Interviewer: What is the target?

Designer: An Asp23/Gls24 family envelope stress response protein from Bacillota, possibly just one domain of it.

Interviewer: And the site?

Designer: A strand, the helix beside it and neighbouring loops. The structures are all computed, and every effect on binding is a judgement from a model of the interface, with nothing measured.

Interviewer: The target sequence is: MSKEILNELNSGTVHITEEVLISIATVETSRIQGVSVIPAGVVELFSTKHLNRDIEVNIDENNVYMTIKVSVEYGINLIKVSQEIQNSVKERIETMTGLNVNEINVIISNVVVPKEVKENSK

The starting design, a 94-residue minibinder, is: SDVEALERLIEYLREKIESVENSDDVPINFFFAARRRGDRFILEVGFDLEDGSTEAAEAELPDPDSPEVIALAAEISALADELREAIRRKRRRQ

Predicted complex (target, then binder):
Amino acid sequence: MSKEILNELNSGTVHITEEVLISIATVETSRIQGVSVIPAGVVELFSTKHLNRDIEVNIDENNVYMTIKVSVEYGINLIKVSQEIQNSVKERIETMTGLNVNEINVIISNVVVPKEVKENSK
Amino acid sequence: SDVEALERLIEYLREKIESVENSDDVPINFFFAARRRGDRFILEVGFDLEDGSTEAAEAELPDPDSPEVIALAAEISALADELREAIRRKRRRQ
């Protein structure tokens, strides 16, 4: 368990790392039905990348700027689910860290097709 | 109006679906982005092209509680899914 989250305490933003914010966003996004952090996570596992490369974070003083790449199930309203992700992640980060989320973007670059999981390459 | 912007995005998506089906110039990747900056919500649909550039169309989201906006948003989502599948299908054949 990361001590930075548990010992937030009086230290201010210097002790909150991008990894902490990425972890919060990952968990919160994964709770939303029909949404997962992008399947490139499978590629990242094999290529020794972290799943957190699907989430980009920049912290400027007390302001957080975040971009989250996700996969969604076919048939889900992309606009509505994106707003749900944005609201949920922003609220959780601000509650847990006291930082201000100035910008939060959701990019849907993959949709899971229900008719049988496509195949891979030929 | 804001509704007009959403309708133009719908037209753009429909034209792109047709273009992908009828052309050998298929975009490398398709993305849908919902950007939130303060109280502004912007929808972006785009493609990464082989020359490294990005083609995109965007519309600011108007009142989300409007029934017309809800219907347009659902249509945009359905078209984006259809376009993504068309691109995947086309690239698998090349």

Each step is compared with the baseline, the best design so far. Take S77V. Binder Ser77, in the second helix, touches target Asn77 and Leu78 and hydrogen-bonds to the Leu78 backbone. Would you expect the change to destabilise the complex?

Designer: Yes, it is predicted to be greatly destabilised, with no reliable docking arrangement. Valine has no hydroxyl for that bond, and its branched shape may crowd a close approach.

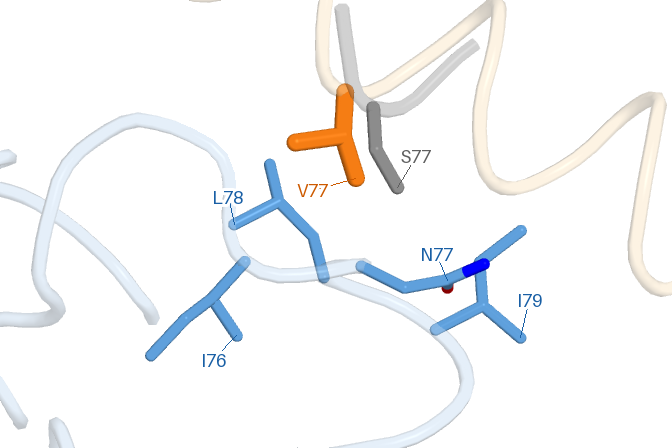
S77V overlaid on the earlier pose near target Asn77, Leu78 and Ile79, with the old side chain gray, the new one orange and target residues blue. Each close-up shows one of several predicted models, with close polar atoms joined by dashes; the text follows the consensus of the predictions, so the two can differ.

Interviewer: In R35E+R92L, binder Arg35 on the first strand lies against target Asn105, while Arg92 in the second helix has no lasting target contact. Is the pair harmful or helpful?

Designer: Very harmful, by prediction. The binder cannot be placed with confidence. A negative charge near target Glu103 might be unwelcome, but this step cannot separate the two changes.

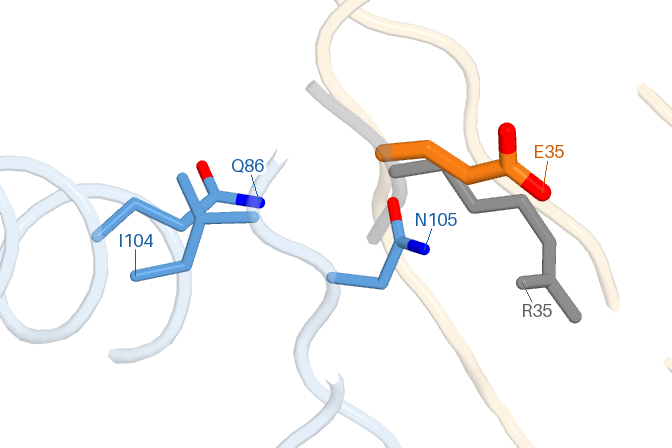
R35E overlaid on the earlier pose near target Gln86, Ile104 and Asn105.

Interviewer: Binder Ala73, in the second helix, rests against target Ile79. Does A73P improve binding, or is it a liability?

Designer: It's a large predicted liability, leaving the binder's placement uncertain. Proline lacks the backbone amide hydrogen a helix relies on, so it probably distorts this part of the binding surface.

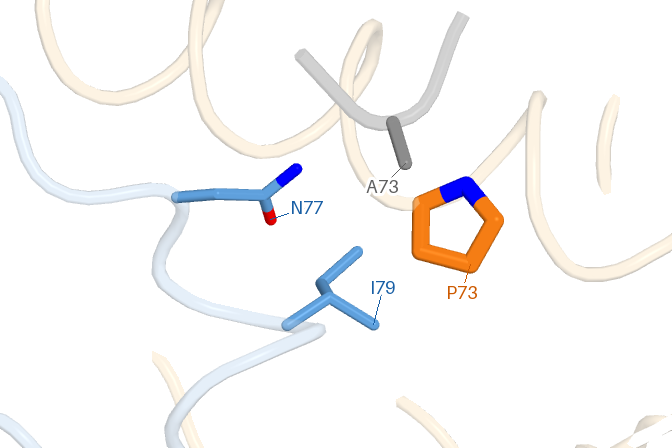
A73P beside target Asn77 and Ile79.

Interviewer: Further along that helix, binder Arg84 contacts target Ser109, Asn110 and Val111 and hydrogen-bonds to the backbones of Ile108 and Ser109. Would R84Q destabilise the complex?

Designer: No, the model suggests it is stabilised, and this becomes the baseline. Gln84 only grazes target Tyr74, Asn110 and Val111. Elsewhere some contacts fade, while binder Asn29 bonds to the target's Ser109 backbone, Ala33 meets target Ile107 and Pro64 meets target Gln83. A shorter, neutral side chain may let the binder settle differently.

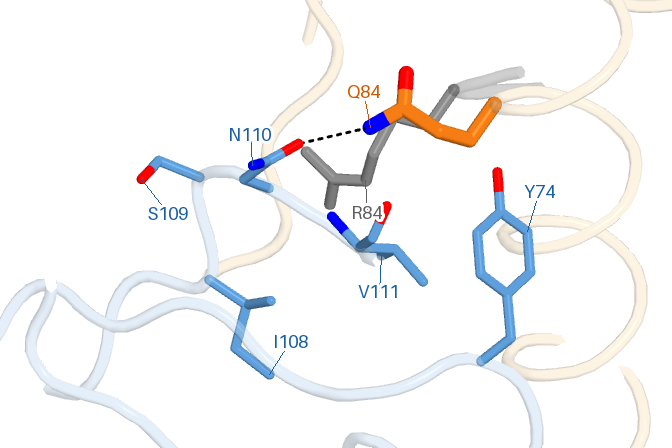
R84Q with target Tyr74 and Ile108 through Val111.

Interviewer: Binder Arg36, on the first strand, lies against target Ile104, pairs with its backbone, and bonds through its own backbone to Asn105. Is R36M harmful or helpful?

Designer: Harmful, according to the model. Met36 keeps the backbone pairing and touches target Gln86 and Lys90, but the Asn105 bond goes, as do the bonds from binder Asn29 and Arg88 to target Ser109 and Asn110. Arginine's long, polar side chain may suit these partly polar surroundings better.

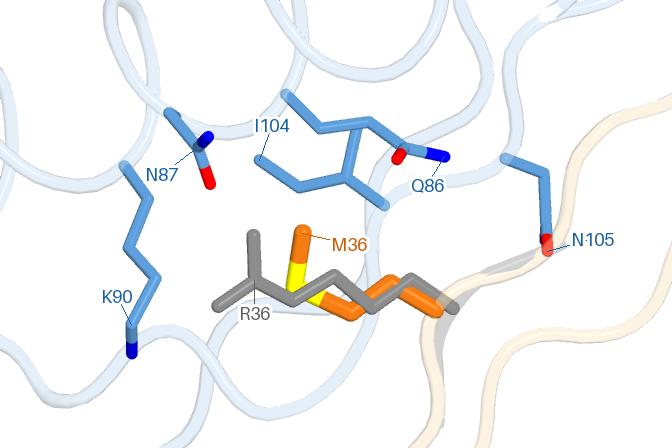
R36M among target Gln86, Asn87, Lys90, Ile104 and Asn105.

Interviewer: On the same strand, binder Phe32 nestles against target Leu78, Ile79 and Ile108, and pairs with the Ile108 backbone. Does F32A improve binding, or is it a liability?

Designer: A major liability in the prediction. The backbone pairing survives, but the hydrophobic contacts vanish and several others slip. The ring probably fills a greasy hollow that alanine's methyl group cannot.

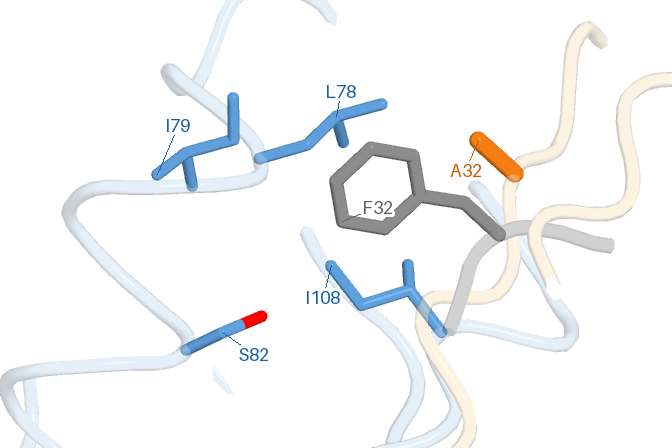
F32A facing target Leu78, Ile79, Ser82 and Ile108.

Interviewer: Return to binder Arg36, with its contacts to target Ile104 and Asn105. Would you expect R36W to destabilise the complex?

Designer: Yes, the computed loss is large. Trp36 retains only the backbone pairing with target Ile104. Its rigid ring presumably cannot follow arginine's path, so extra bulk buys no extra contact.

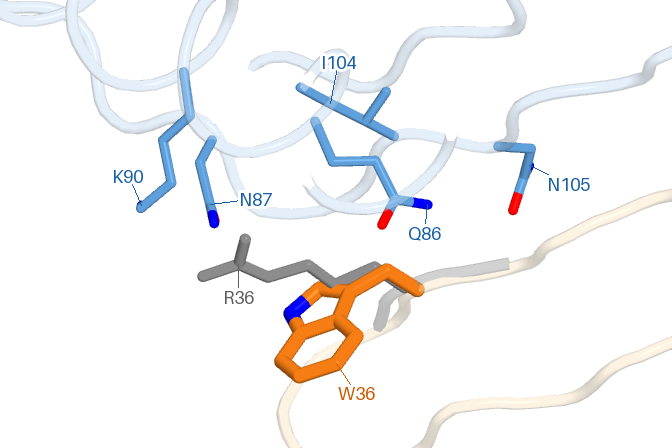
R36W among target Gln86, Asn87, Lys90, Ile104 and Asn105.

Interviewer: Binder Phe30, early in the first strand, just brushes target Ile108 and Ser109. Is F30W harmful or helpful?

Designer: It is predicted to help, and joins R84Q in the baseline. Trp30 lies against target Ser109 and Val111, and binder Gln84 gains a hydrogen bond to the Val111 backbone, although binder Asn29 and Ala33 lose their contacts. The larger ring seems to reach a loop surface that phenylalanine falls short of.

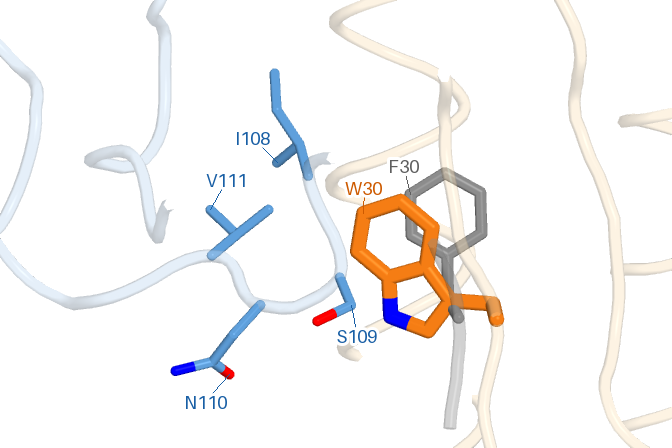
F30W beside target Ile108 through Val111.

Interviewer: Binder Ala80, in the second helix, makes faint contact with target Leu78. Does A80E improve binding, or is it a liability?

Designer: The model makes it a severe liability. Glu80 presses against target Leu78, and binder Gln84 loses its bond to target Val111. More contact need not help: burying a carboxylate against leucine probably strips away water without supplying a polar partner.

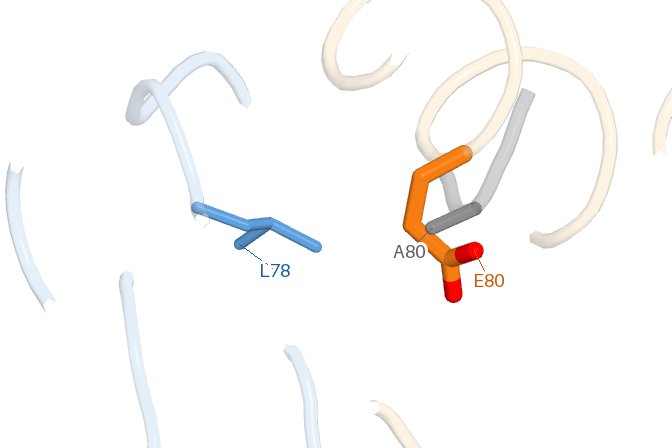
A80E next to target Leu78.

Interviewer: In that helix, binder Ala74 grazes target Asn77. Would A74N destabilise the complex?

Designer: No, predicted stability stays about the same, so the baseline stands. Asn74 hydrogen-bonds to target Asn77, but that may merely replace bonds both groups make with water.

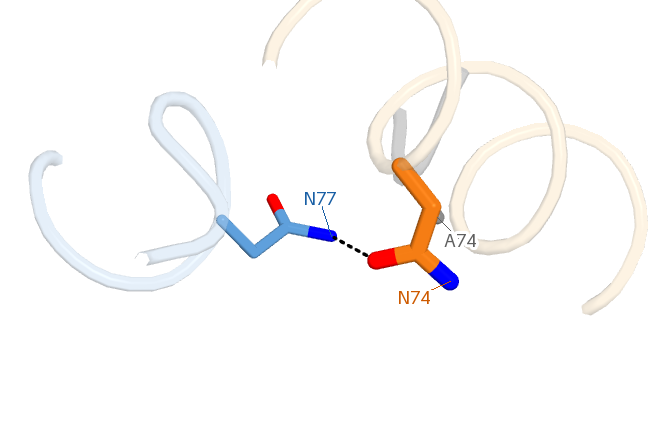
A74N next to target Asn77.

Interviewer: Now R35S, at the binder arginine that lies against target Asn105. Harmful or helpful?

Designer: Neither; it is modelled as roughly neutral and is not kept. Ser35 hydrogen-bonds to target Asn105. New contacts appear with target Thr48 and Lys49, including a salt bridge from binder Glu44, while binder Arg36 loses its side-chain contact with target Ile104. Position 35 apparently needs neither length nor positive charge.

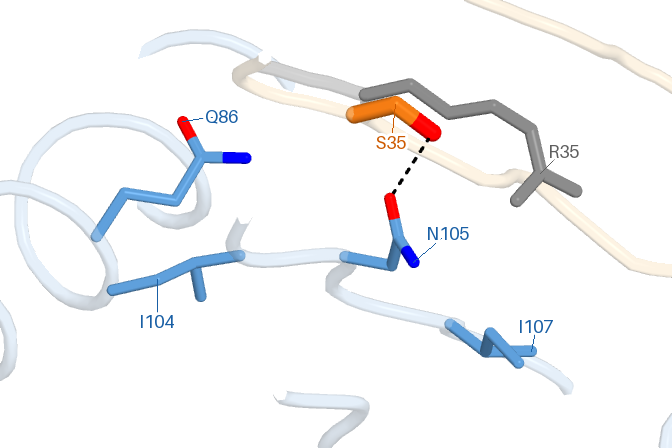
R35S near target Gln86, Ile104, Asn105 and Ile107.

Interviewer: Consider D65N+I70L. Binder Asp65, in a loop, hydrogen-bonds to target Gln83, and Ile70, in the second helix, brushes target Asn77. Does the pair improve binding, or is it a liability?

Designer: It improves predicted binding, and both changes enter the baseline. Asn65 now only skims target Gln83, Leu70 has no persistent target contact, and binder Phe31 gains contact with target Ser109. These contacts do not readily explain the gain, and neither change can be credited alone.

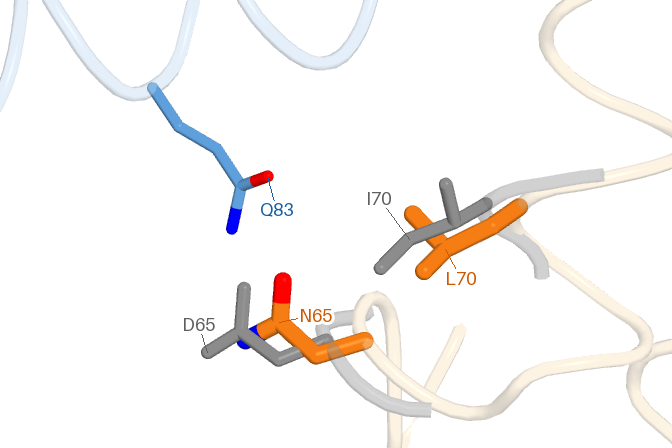
D65N+I70L, with target Gln83.

Interviewer: Binder Glu7, in the first helix, makes no regular contact with the target. Would you expect E7N to destabilise the complex?

Designer: No, computed stability is essentially unchanged, and Glu7 stays. Asparagine does not engage the target either, so this is probably an inconsequential polar swap away from the site.

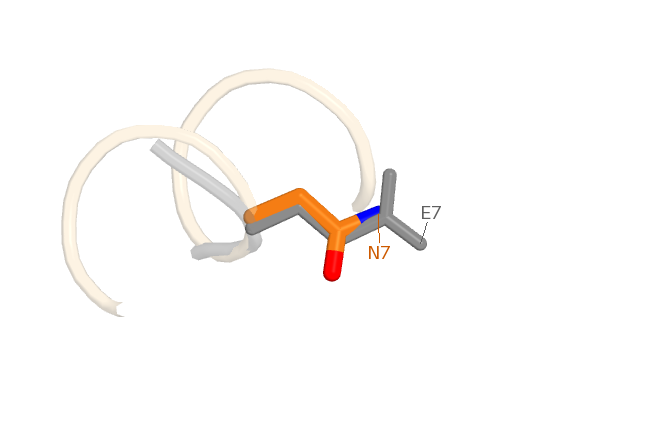
E7N, with no target residue close enough to draw.

Interviewer: F31I+A34K alters the first strand. Binder Phe31 lies against target Ile107 and Ser109. Binder Ala34 uses its backbone to pair with target Val106 and bond to Gln86. Is that harmful or helpful?

Designer: Predicted to be very harmful, and the model finds no dependable way to dock it. Isoleucine could sacrifice aromatic contact, and lysine could crowd the target's helix. Either or both may be responsible.

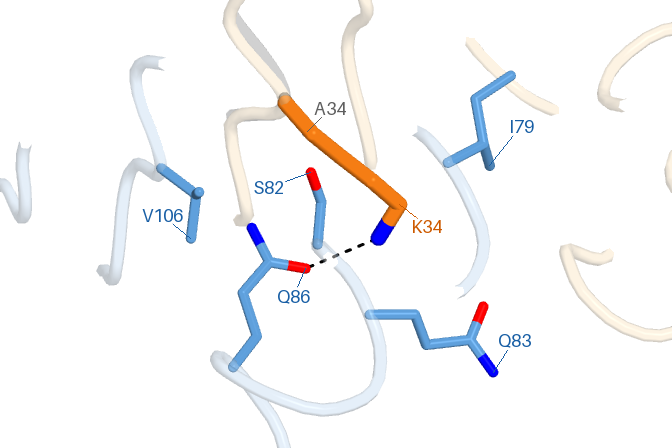
A34K near target Ile79, Ser82, Gln83, Gln86 and Val106.

Interviewer: Back to binder Ala73, against target Ile79. Does A73Y improve binding, or is it a liability?

Designer: Neither; the prediction is about neutral, so alanine remains. Tyr73 still touches target Ile79, and binder Phe32 and Ile76 regain contact with it. There seems to be room for a ring, which suggests proline's problem lies in the backbone rather than in size.

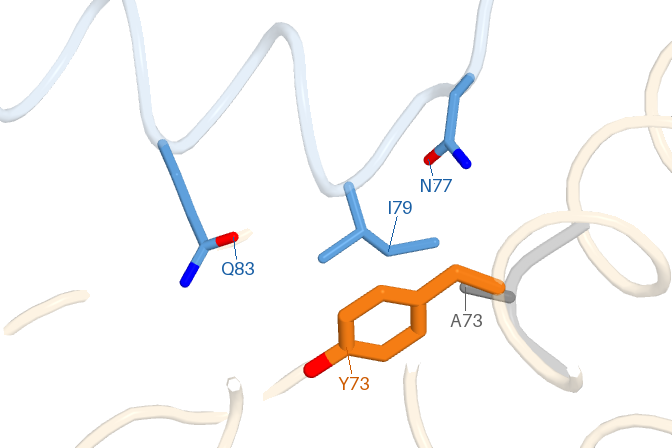
A73Y near target Asn77, Ile79 and Gln83.

Interviewer: Take R36K+P64L. In this baseline, binder Arg36 touches target Gln86 and Ile104, hydrogen-bonds to Asn87, and keeps its backbone bonds to Ile104 and Asn105. Binder Pro64, in a loop, grazes target Gln83. Would the pair destabilise the complex?

Designer: Yes, it is predicted to be less stable. Leu64 settles against target Ile79 and Gln83, but Lys36 makes only glancing contacts. Binder Arg37 loses target Glu103, and Gly38 loses its backbone pairing with target Asn102. That end of the strand seems to loosen, perhaps because lysine lacks arginine's broad hydrogen-bonding head, though P64L may contribute.

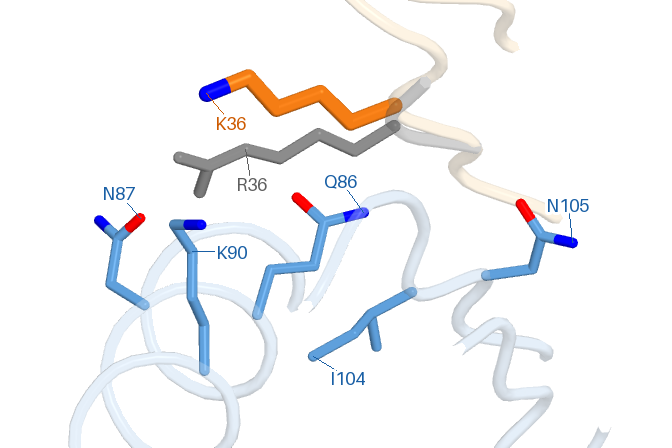
R36K among target Gln86, Asn87, Lys90, Ile104 and Asn105.

Interviewer: What about A34E, where binder Ala34 makes backbone bonds to target Val106 and Gln86? Harmful or helpful?

Designer: Strongly harmful in the model. Glu34 keeps the Val106 pairing and meets target Ser82, but the Gln86 bond disappears, and binder Arg36 loses side-chain contact with target Ile104. With the lysine-containing variant also faring badly, the likely issue is too little room for a long, charged side chain.

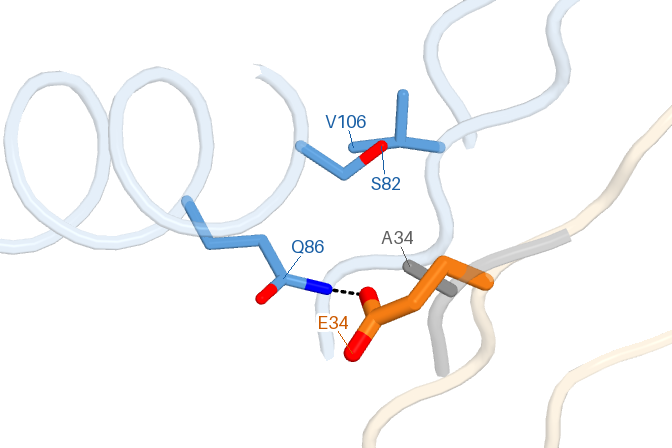
A34E beside target Ser82, Gln86 and Val106.

Interviewer: Which design comes out best overall?

Designer: The one carrying F30W+D65N+I70L+R84Q. It is predicted to bind far better than the starting design, with a confidently modelled interface.

Its sequence is: SDVEALERLIEYLREKIESVENSDDVPINWFFAARRRGDRFILEVGFDLEDGSTEAAEAELPDPNSPEVLALAAEISALADELQEAIRRKRRRQ

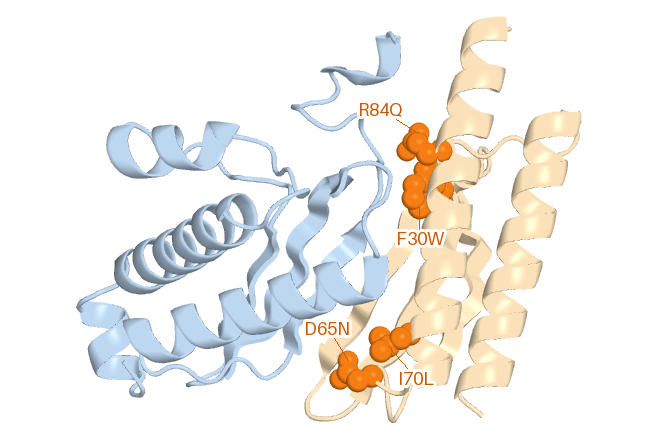
The whole final complex, with the target pale blue, the binder pale orange and side chains that differ from the start as orange spheres.

Interviewer: So what does this target want from a binder?

Designer: The predictions favour a strand paired along the target's own, with binder positions 32, 34, 36 and 38 bonding backbone to backbone with target Ile108, Val106, Ile104 and Asn102. Along the binder strand, they favour a large aromatic at 32 against target Leu78 and Ile108, tryptophan at 30 over target Ser109 and Val111, a small residue at 34, and arginine at 36 reaching target Gln86 and Asn87.

Binder Phe41, Leu43 and Ala73 cover target Ile79. In the binder's second helix, the predictions favour serine at 77 for the target's Leu78 backbone, alanine over glutamate at 80, and glutamine at 84 beside target Val111. Binder Asp81, Glu85 and Arg88 add polar contacts around target Tyr74, though none is tested by a change. Asn65 and Leu70 are supported only as a pair.

The predictions argue against proline at binder position 73, valine at 77, long charged side chains at 34 or 80, hydrophobic replacements at 36, and shrinking Phe32. Extra contacts at 35, 73 and 74 bring no clear predicted gain, so preserving the strand pairing and the hydrophobic contacts beside it appears to come first.